Q: Methionine turns up again and again at this site on a bacterial chemotaxis phosphatase CheX-like domain-containing protein. How does a 63-residue minibinder meet such a surface?

Target: MDAKLINPFVDAFTTVMPMLGFPEPTRTKLYAASTRAKSLGVSVLVGFTKQIRGNVVYNMSEDTAKFIASTMMMGMPVETFDEMAQSAISELSNMLTANTATNITGLGLDVDISTPSLTVGSDFEVKISDGQYLVVEMDLSGKLVELDIAVDQN

Starting binder: NIKIIFLLRKKKGEKEPKLSSFKRKLIKMLRKPAKKEGKKVVLKRFKDKGKYFLQIDVIPANQ

Folding the sequences together gives this model.
Amino acid sequence: MDAKLINPFVDAFTTVMPMLGFPEPTRTKLYAASTRAKSLGVSVLVGFTKQIRGNVVYNMSEDTAKFIASTMMMGMPVETFDEMAQSAISELSNMLTANTATNITGLGLDVDISTPSLTVGSDFEVKISDGQYLVVEMDLSGKLVELDIAVDQN
Amino acid sequence: NIKIIFLLRKKKGEKEPKLSSFKRKLIKMLRKPAKKEGKKVVLKRFKDKGKYFLQIDVIPANQ
């Protein structure tokens, strides 16, 4: 995991979320972890290729995901995490990762991203890396969004 | 007035970025409730600093 590649993700999060109607989020924690990320209930994996390889996982509780989906749908109530709400979270993950890729391109590195892979459940893990990854905890309106980042320059 | 701004991704070989399935569904879902409240859904596409955006506004229908 190349720690220099964290800022593109944090900058993307703080740029995108206000456009969607949220107050500016803040980073509250940064730490290292190993191989697997325990899901908070909703995990979205996006892969990187070309000059950057690896994965990012956007990790949040189902209640946080519903809150985000509702805001992205201009305040429509989200009582169940249904297909439309799941589509909102996949869309968010795509926007965040595409913006991150743009930031990485600004560092002079050619990069592609995969389509998002969304998983919903309880008591599950996502394998993000064969080694270490970095966790960035973001506070979004008092709710936790975890960025689990396992990317390296090829 | 309610406003939301989405970032649009332009794929290689496209002249204009396409709207995702989510964005198309959202726009469709907003129209009926807006009309019931005497409002309309207004869409504005714009480009700023090389990035493409879609702004969705829900405003009074008589503006």
């Amino acid at each position: 995991m190349d720690a220099k590649l964290i800022n593109p993700f944090v900058d993307a999060f703080t740029t995108v979320m206000p456009m969607l109607g949220f107050p500016e989020p803040t980073r509250t924690k940064l730490y290292a972890a190993s191989t697997r990320a325990k899901s908070l209930g909703v995990s979205v994996l996006v892969g990187f290729t070309k000059q950057i390889r690896g994965n990012v996982v956007y990790n949040m509780s189902e209640d946080t995901a519903k809150f985000i989906a509702s805001t992205m749908m201009m305040g429509m109530p989200v009582e169940t995490f249904d297909e439309m709400a799941q589509s909102a979270i996949s869309e968010l993950s795509n926007m965040l990762t595409a913006n991150t890729a743009t930031n990485i391109t600004g560092l002079g590195l050619d990069v592609d991203i995969s389509t998002p892979s969304l998983t919903v459940g309880s008591d599950f893990e996502v394998k993000i890396s064969d080694g270490q990854y970095l966790v960035v905890e973001m506070d979004l309106s008092g709710k936790l969004v975890e960025l689990d980042i396992a990317v390296d320059q090829n | 007035n309610i406003k939301i701004i989405f970032l649009l991704r332009k794929k290689k070989g496209e002249k204009e970025p396409k709207l995702s399935s989510f964005k198309r569904k959202l726009i469709k879902m907003l129209r009926k409730p807006a009309k019931k409240e005497g409002k309309k859904v207004v869409l504005k596409r714009f480009k700023d600093k090389g990035k493409y955006f879609l702004q969705i506004d829900v405003i009074p229908a008589n503006q």

A: Mostly with nonpolar side chains, which methionine's flexible thioether can mould around. The binder's first and third strands and first helix gather around target M74, while its first strand also pairs with the backbone of target M19. All structures and outcomes here are computed predictions, with no laboratory measurement behind them. Each mutant is built on, and compared with, the best design so far, the incumbent.

Q: Binder I56, on the third strand, rests against target M74. What does I56->F do?

A: The mutant ranks far lower, and no reliable binding arrangement emerges. A rigid ring may be too bulky beside M74, though that is an inference.

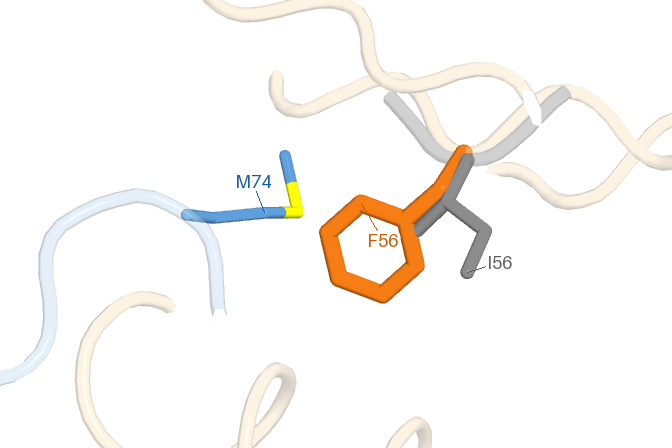
I56->F laid onto the earlier pose near target M74, with the old side chain gray, the new one orange and target residues blue. The close-ups each come from a single predicted structure, whose polar contacts are dashed; the discussion ignores those that don't recur across predictions.

Q: On the first strand, I4 touches target L20, M72 and M74, and I5 meets target M19 through packing and a backbone hydrogen bond. How does I4->L/I5->E fare?

A: It is computed to be unfavorable, and the binder's placement becomes uncertain. Altered branching or a charge beside methionine could each be responsible.

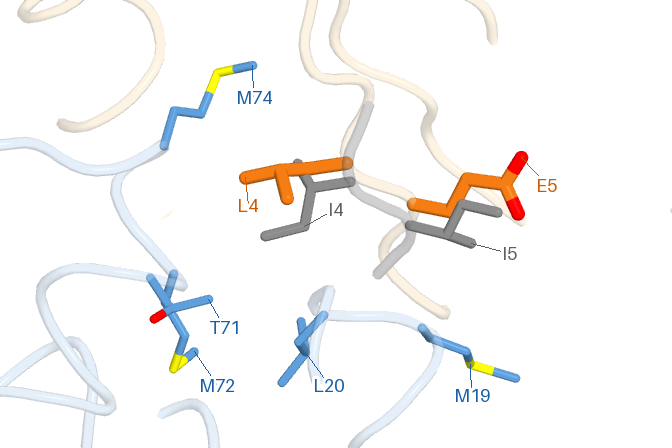
I4->L/I5->E with target M19, L20, T71, M72 and M74.

Q: K51, on the binder's third strand, only grazes target N99 and T102. What about K51->R?

A: The ranking is essentially unchanged, so the incumbent stays. Arginine hydrogen bonds to target N99 and N103 and lies against T102, yet these additions bring no evident benefit.

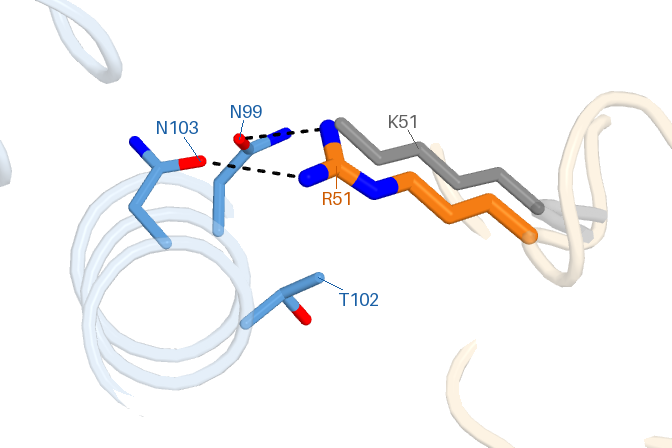
K51->R beside target N99, T102 and N103.

Q: L7->Y/I56->V changes a first-strand leucine that skims target M95 and N99, plus the isoleucine against target M74. What follows?

A: The modelled interface deteriorates sharply, leaving no trustworthy pose. Tyrosine may crowd its neighbors, or valine may fall short of M74; the pair cannot separate these possibilities.

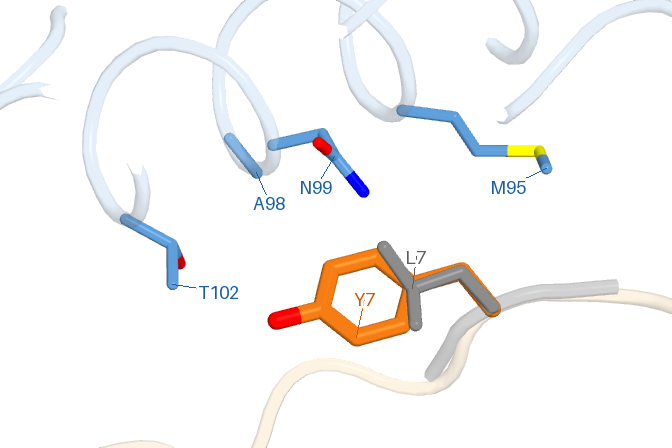
L7->Y superimposed on the earlier pose, with target M95, A98, N99 and T102.

Q: And K51->Q, at the lysine that brushes target N99 and T102?

A: That ranks higher and becomes the incumbent. Glutamine touches the same residues just as lightly, so contacts do not explain the gain. Shedding positive charge might help, which would fit arginine's neutral result.

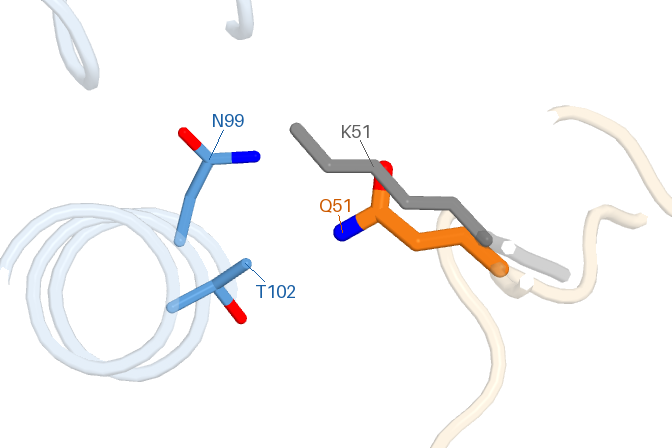
K51->Q near target N99 and T102.

Q: In the binder's first helix, L26 leans on target M73. What happens with L26->A?

A: It is computed to be strongly unfavorable, and the complex can no longer be placed with confidence. Alanine probably leaves a gap where leucine covers the methionine.

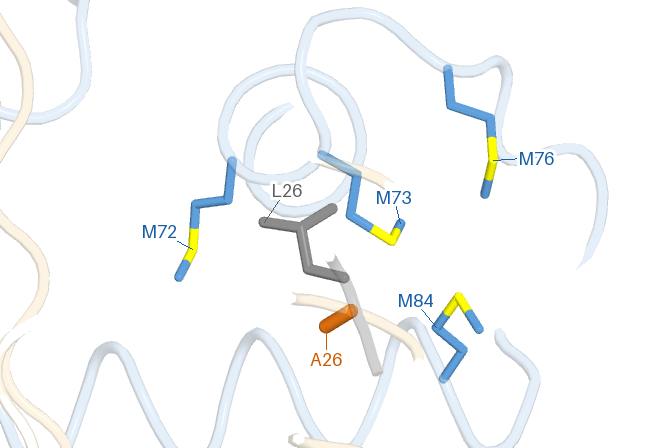
L26->A among target M72, M73, M76 and M84.

Q: Binder I2, on the first strand, contacts target M74, and helical K25 contacts target M84. How does I2->L/K25->R compare?

A: The modelled interface improves, and both substitutions carry forward. L2 hardly reaches M74, while R25 keeps M84 and adds a salt bridge to target E83 and a hydrogen bond to target S87. Those polar links are a plausible cause, but neither substitution is tested alone.

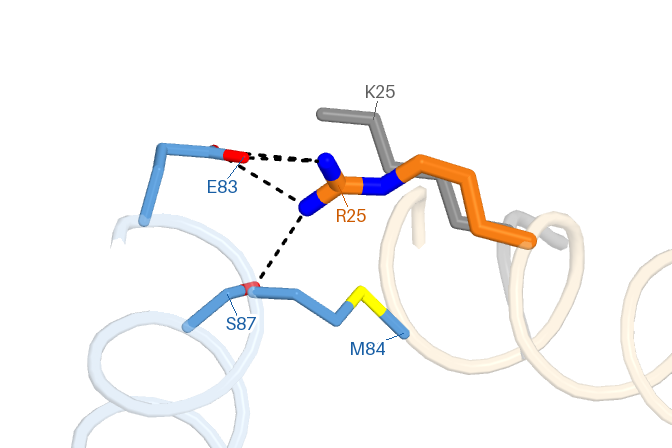
K25->R with target E83, M84 and S87.

Q: L2 now has little contact with target M74, and K23 in the binder's helix forms a salt bridge with target E91. What of L2->K/K23->N?

A: This mutant ranks higher and takes over as incumbent. K2 lies along M74 and hydrogen bonds to its backbone, whereas N23 scarcely meets E91. Lysine's hydrocarbon stem and polar tip may suit that target loop, although the credit belongs to the pair.

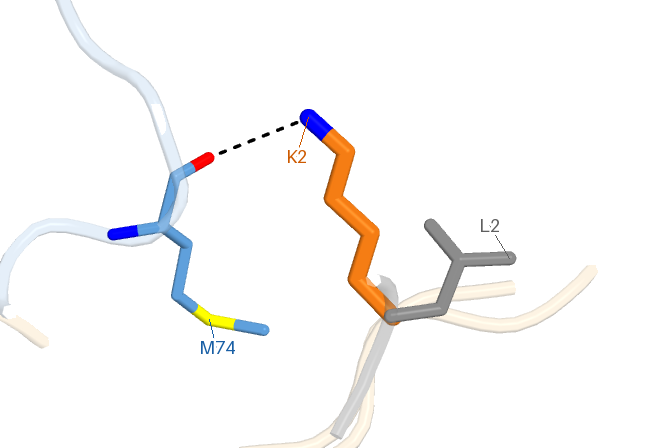
L2->K next to target M74.

Q: Binder R25 pairs with target E83 and rests on M84. What does R25->Y give?

A: A mutant that ranks lower. Tyrosine retains M84, and binder I56 gains contact with target M74, but the salt bridge disappears. Position 25 seems to benefit from a positive charge that reaches E83.

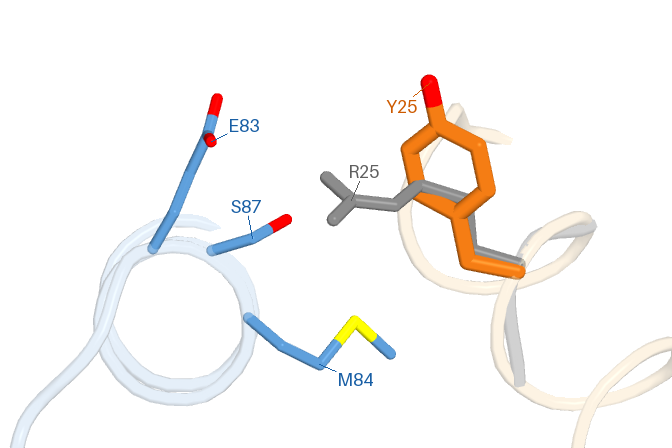
R25->Y facing target E83, M84 and S87.

Q: K2 holds the side chain and backbone of target M74, and first-strand F6 sits against target L20 and M95. What about K2->T/F6->D?

A: The modelled interface deteriorates greatly. T2 keeps the packing without the hydrogen bond, and D6 still touches M95 but brings negative charge near target E91. Binder I4 also loses target L20, and I5 its backbone bond to target M19. Repulsion and a loosened strand may both contribute.

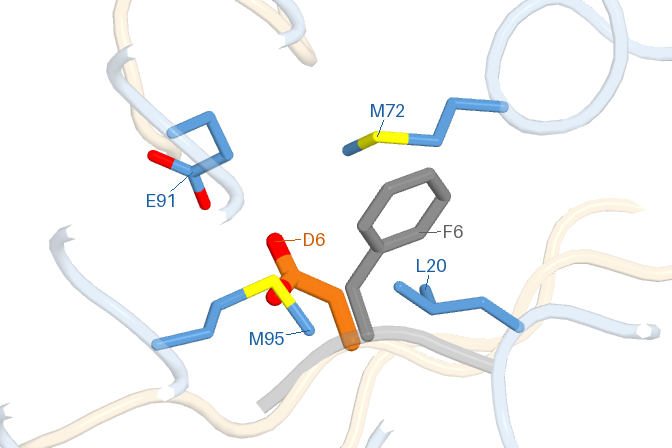
F6->D with target L20, M72, E91 and M95.

Q: F22, in the binder's helix, nestles among target M72, M73, M84, S87, A88 and E91. Suppose it changes along with the ring against target L20 and M95, as F6->L/F22->R?

A: That ranks far lower, with no dependable pose. Burying a charge among methionines is probably costly, though the smaller side chain at position 6 could matter too.

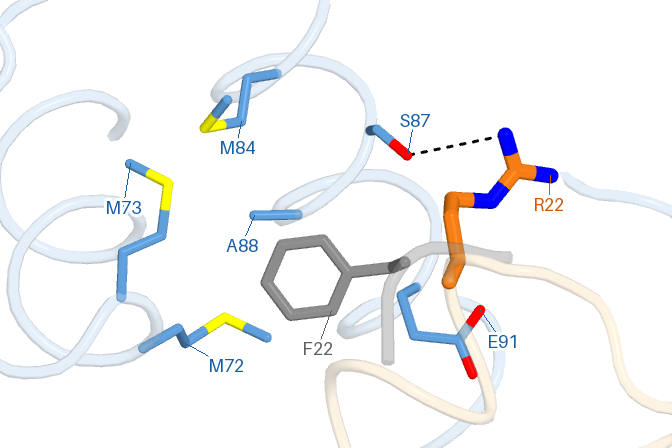
F22->R amid target M72, M73, M84, S87, A88 and E91.

Q: I4->M/F22->M alters that same pocket residue and the isoleucine touching target L20, M72 and M74. How does it do?

A: The pair is computed to be highly unfavorable, and the binding geometry is unresolved. Both replacements are nonpolar, which suggests that shape or rigidity matters at one or both positions.

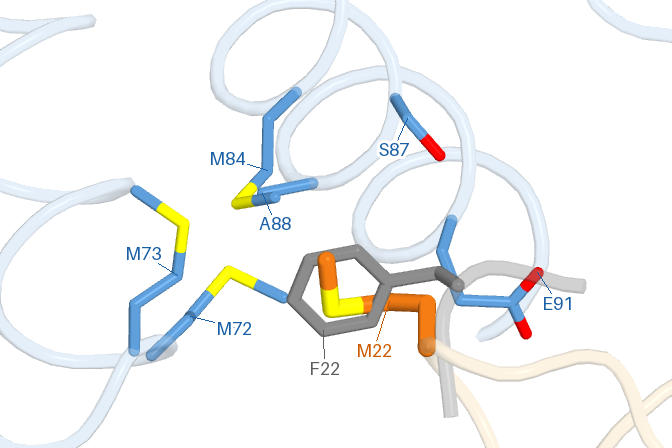
F22->M with target M72, M73, M84, S87, A88 and E91.

Q: Along the binder's helix, L26 covers target M73, and M29 meets target M76 and M84. What is the result of L26->Y/M29->N?

A: It ranks much lower, without a convincing placement. Tyrosine may be oversized where alanine seems undersized, and short, polar asparagine is probably a poor partner for methionines. Their separate effects are unknown.

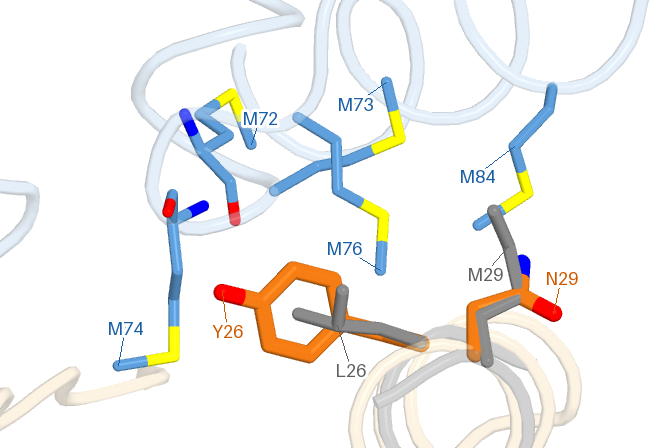
L26->Y/M29->N laid onto the earlier pose, with target M72, M73, M74, M76 and M84.

Q: R9, in a binder loop, makes glancing contact with target N94, A98 and I113. What does R9->P bring?

A: The modelled interface improves, and proline joins the incumbent. It settles against A98, while binder L7 loses a contact with target M19. Proline may stiffen the loop and offer a compact nonpolar partner to the alanine.

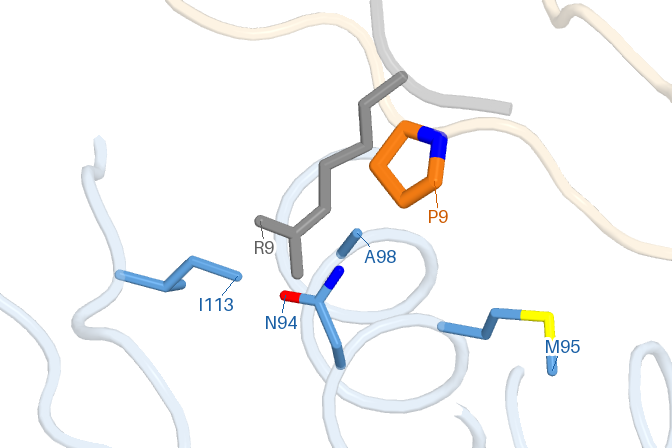
R9->P near target N94, M95, A98 and I113.

Q: Binder S20, also in a loop, hydrogen bonds to target E91. And S20->A?

A: It ranks about level, so serine stays. Alanine trades the hydrogen bond for simple contact with E91, suggesting that the bond adds little, perhaps because water competes for it.

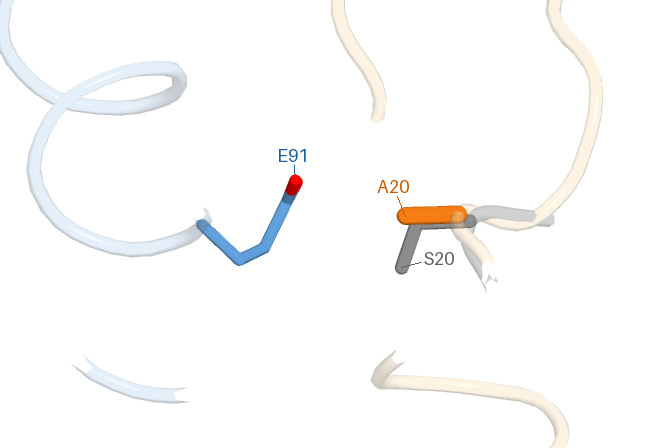
S20->A beside target E91.

Q: Binder L7 now packs against target M95 and N99, with I4 still on target L20, M72 and M74. How does I4->V/L7->W turn out?

A: It is computed to be very unfavorable. V4 loses M72, and W7 contacts target A98 and N99 but leaves M95. Binder K12 gains a salt bridge to target D110, and I56 a contact with M74, but these apparently cannot offset the disturbed packing along the first strand.

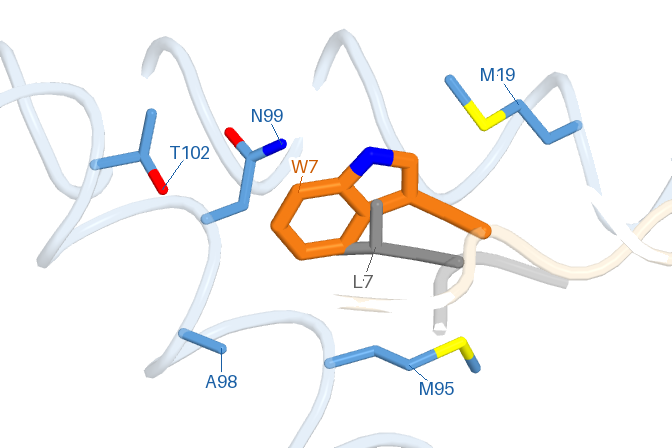
L7->W with target M19, M95, A98, N99 and T102.

Q: What about I5->Y/L7->F, where I5 pairs with target M19 and L7 lies on target M95 and N99?

A: The mutant ranks far lower. Y5 preserves the packing and backbone bond, F7 adds target V16 and M19, and binder K2 loses its hydrogen bond to target M74. The contacts alone hardly explain so large a drop.

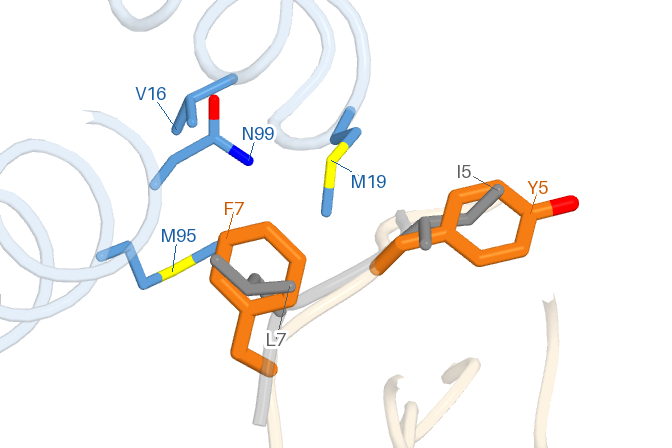
I5->Y/L7->F alongside target V16, M19, M95 and N99.

Q: Binder F6 touches target L20 and M95, while Q51 skirts target N99 and T102. What does F6->Y/Q51->R do?

A: The modelled interface deteriorates severely. Y6 keeps its partners and hydrogen bonds to the backbone of target M72; R51 bonds to target N99 and N103 and contacts T102. Binder I5, however, stops packing against target M19. The hydroxyl may displace the strand, and arginine probably surrenders glutamine's advantage.

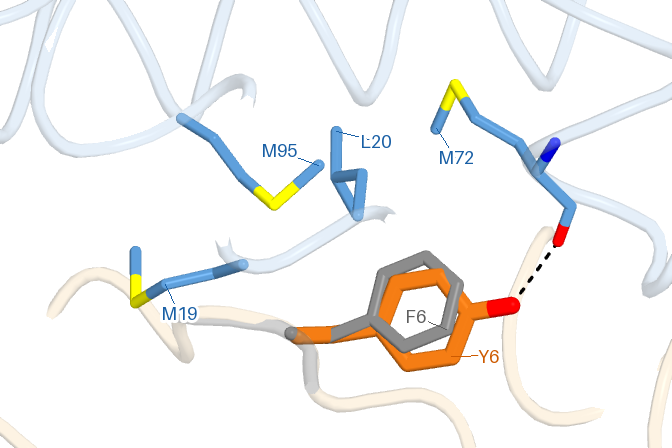
F6->Y with target M19, L20, M72 and M95.

Q: Which design stands best overall?

A: The one carrying I2->K/R9->P/K23->N/K25->R/K51->Q. It ranks far higher than the start, and its interface is predicted with confidence.

Final binder: NKKIIFLLPKKKGEKEPKLSSFNRRLIKMLRKPAKKEGKKVVLKRFKDKGQYFLQIDVIPANQ

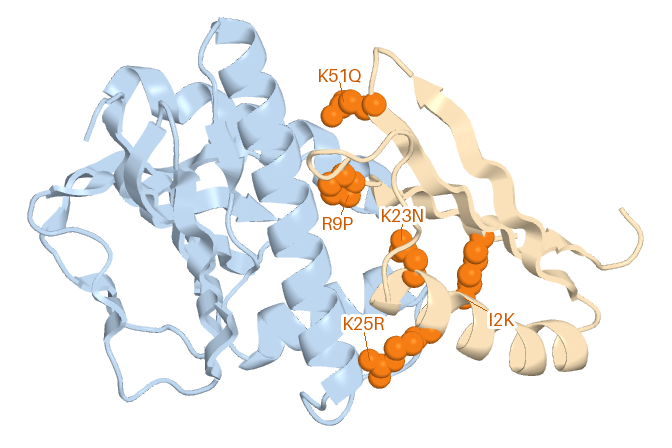
The whole final complex, with the target pale blue, the binder pale orange and side chains that differ from the start as orange spheres.

Q: So what does this target want from a binder?

A: The predictions favor closely fitted nonpolar side chains over its methionines. On the binder's first strand, that means I4, F6 and L7, with I5 pairing to the backbone of target M19. In the helix, aromatic F22 fills the pocket beside L26, M29 and L30, while third-strand F53 and V58 cover target M19 and M74. Much of this evidence comes from paired substitutions, and L30, F53 and V58 are never varied.

Around that core, the favored binder has lysine at position 2 reaching the backbone of target M74, arginine at 25 facing target E83, proline at 9 and neutral glutamine at 51. Polar bonds to target E91 appear dispensable. The predictions argue against shrinking binder L26 or enlarging I56 and, less directly, against charges in the core or bigger rings on the first strand. Extra hydrogen bonds do not reliably raise the ranking, especially when the packing against methionine suffers.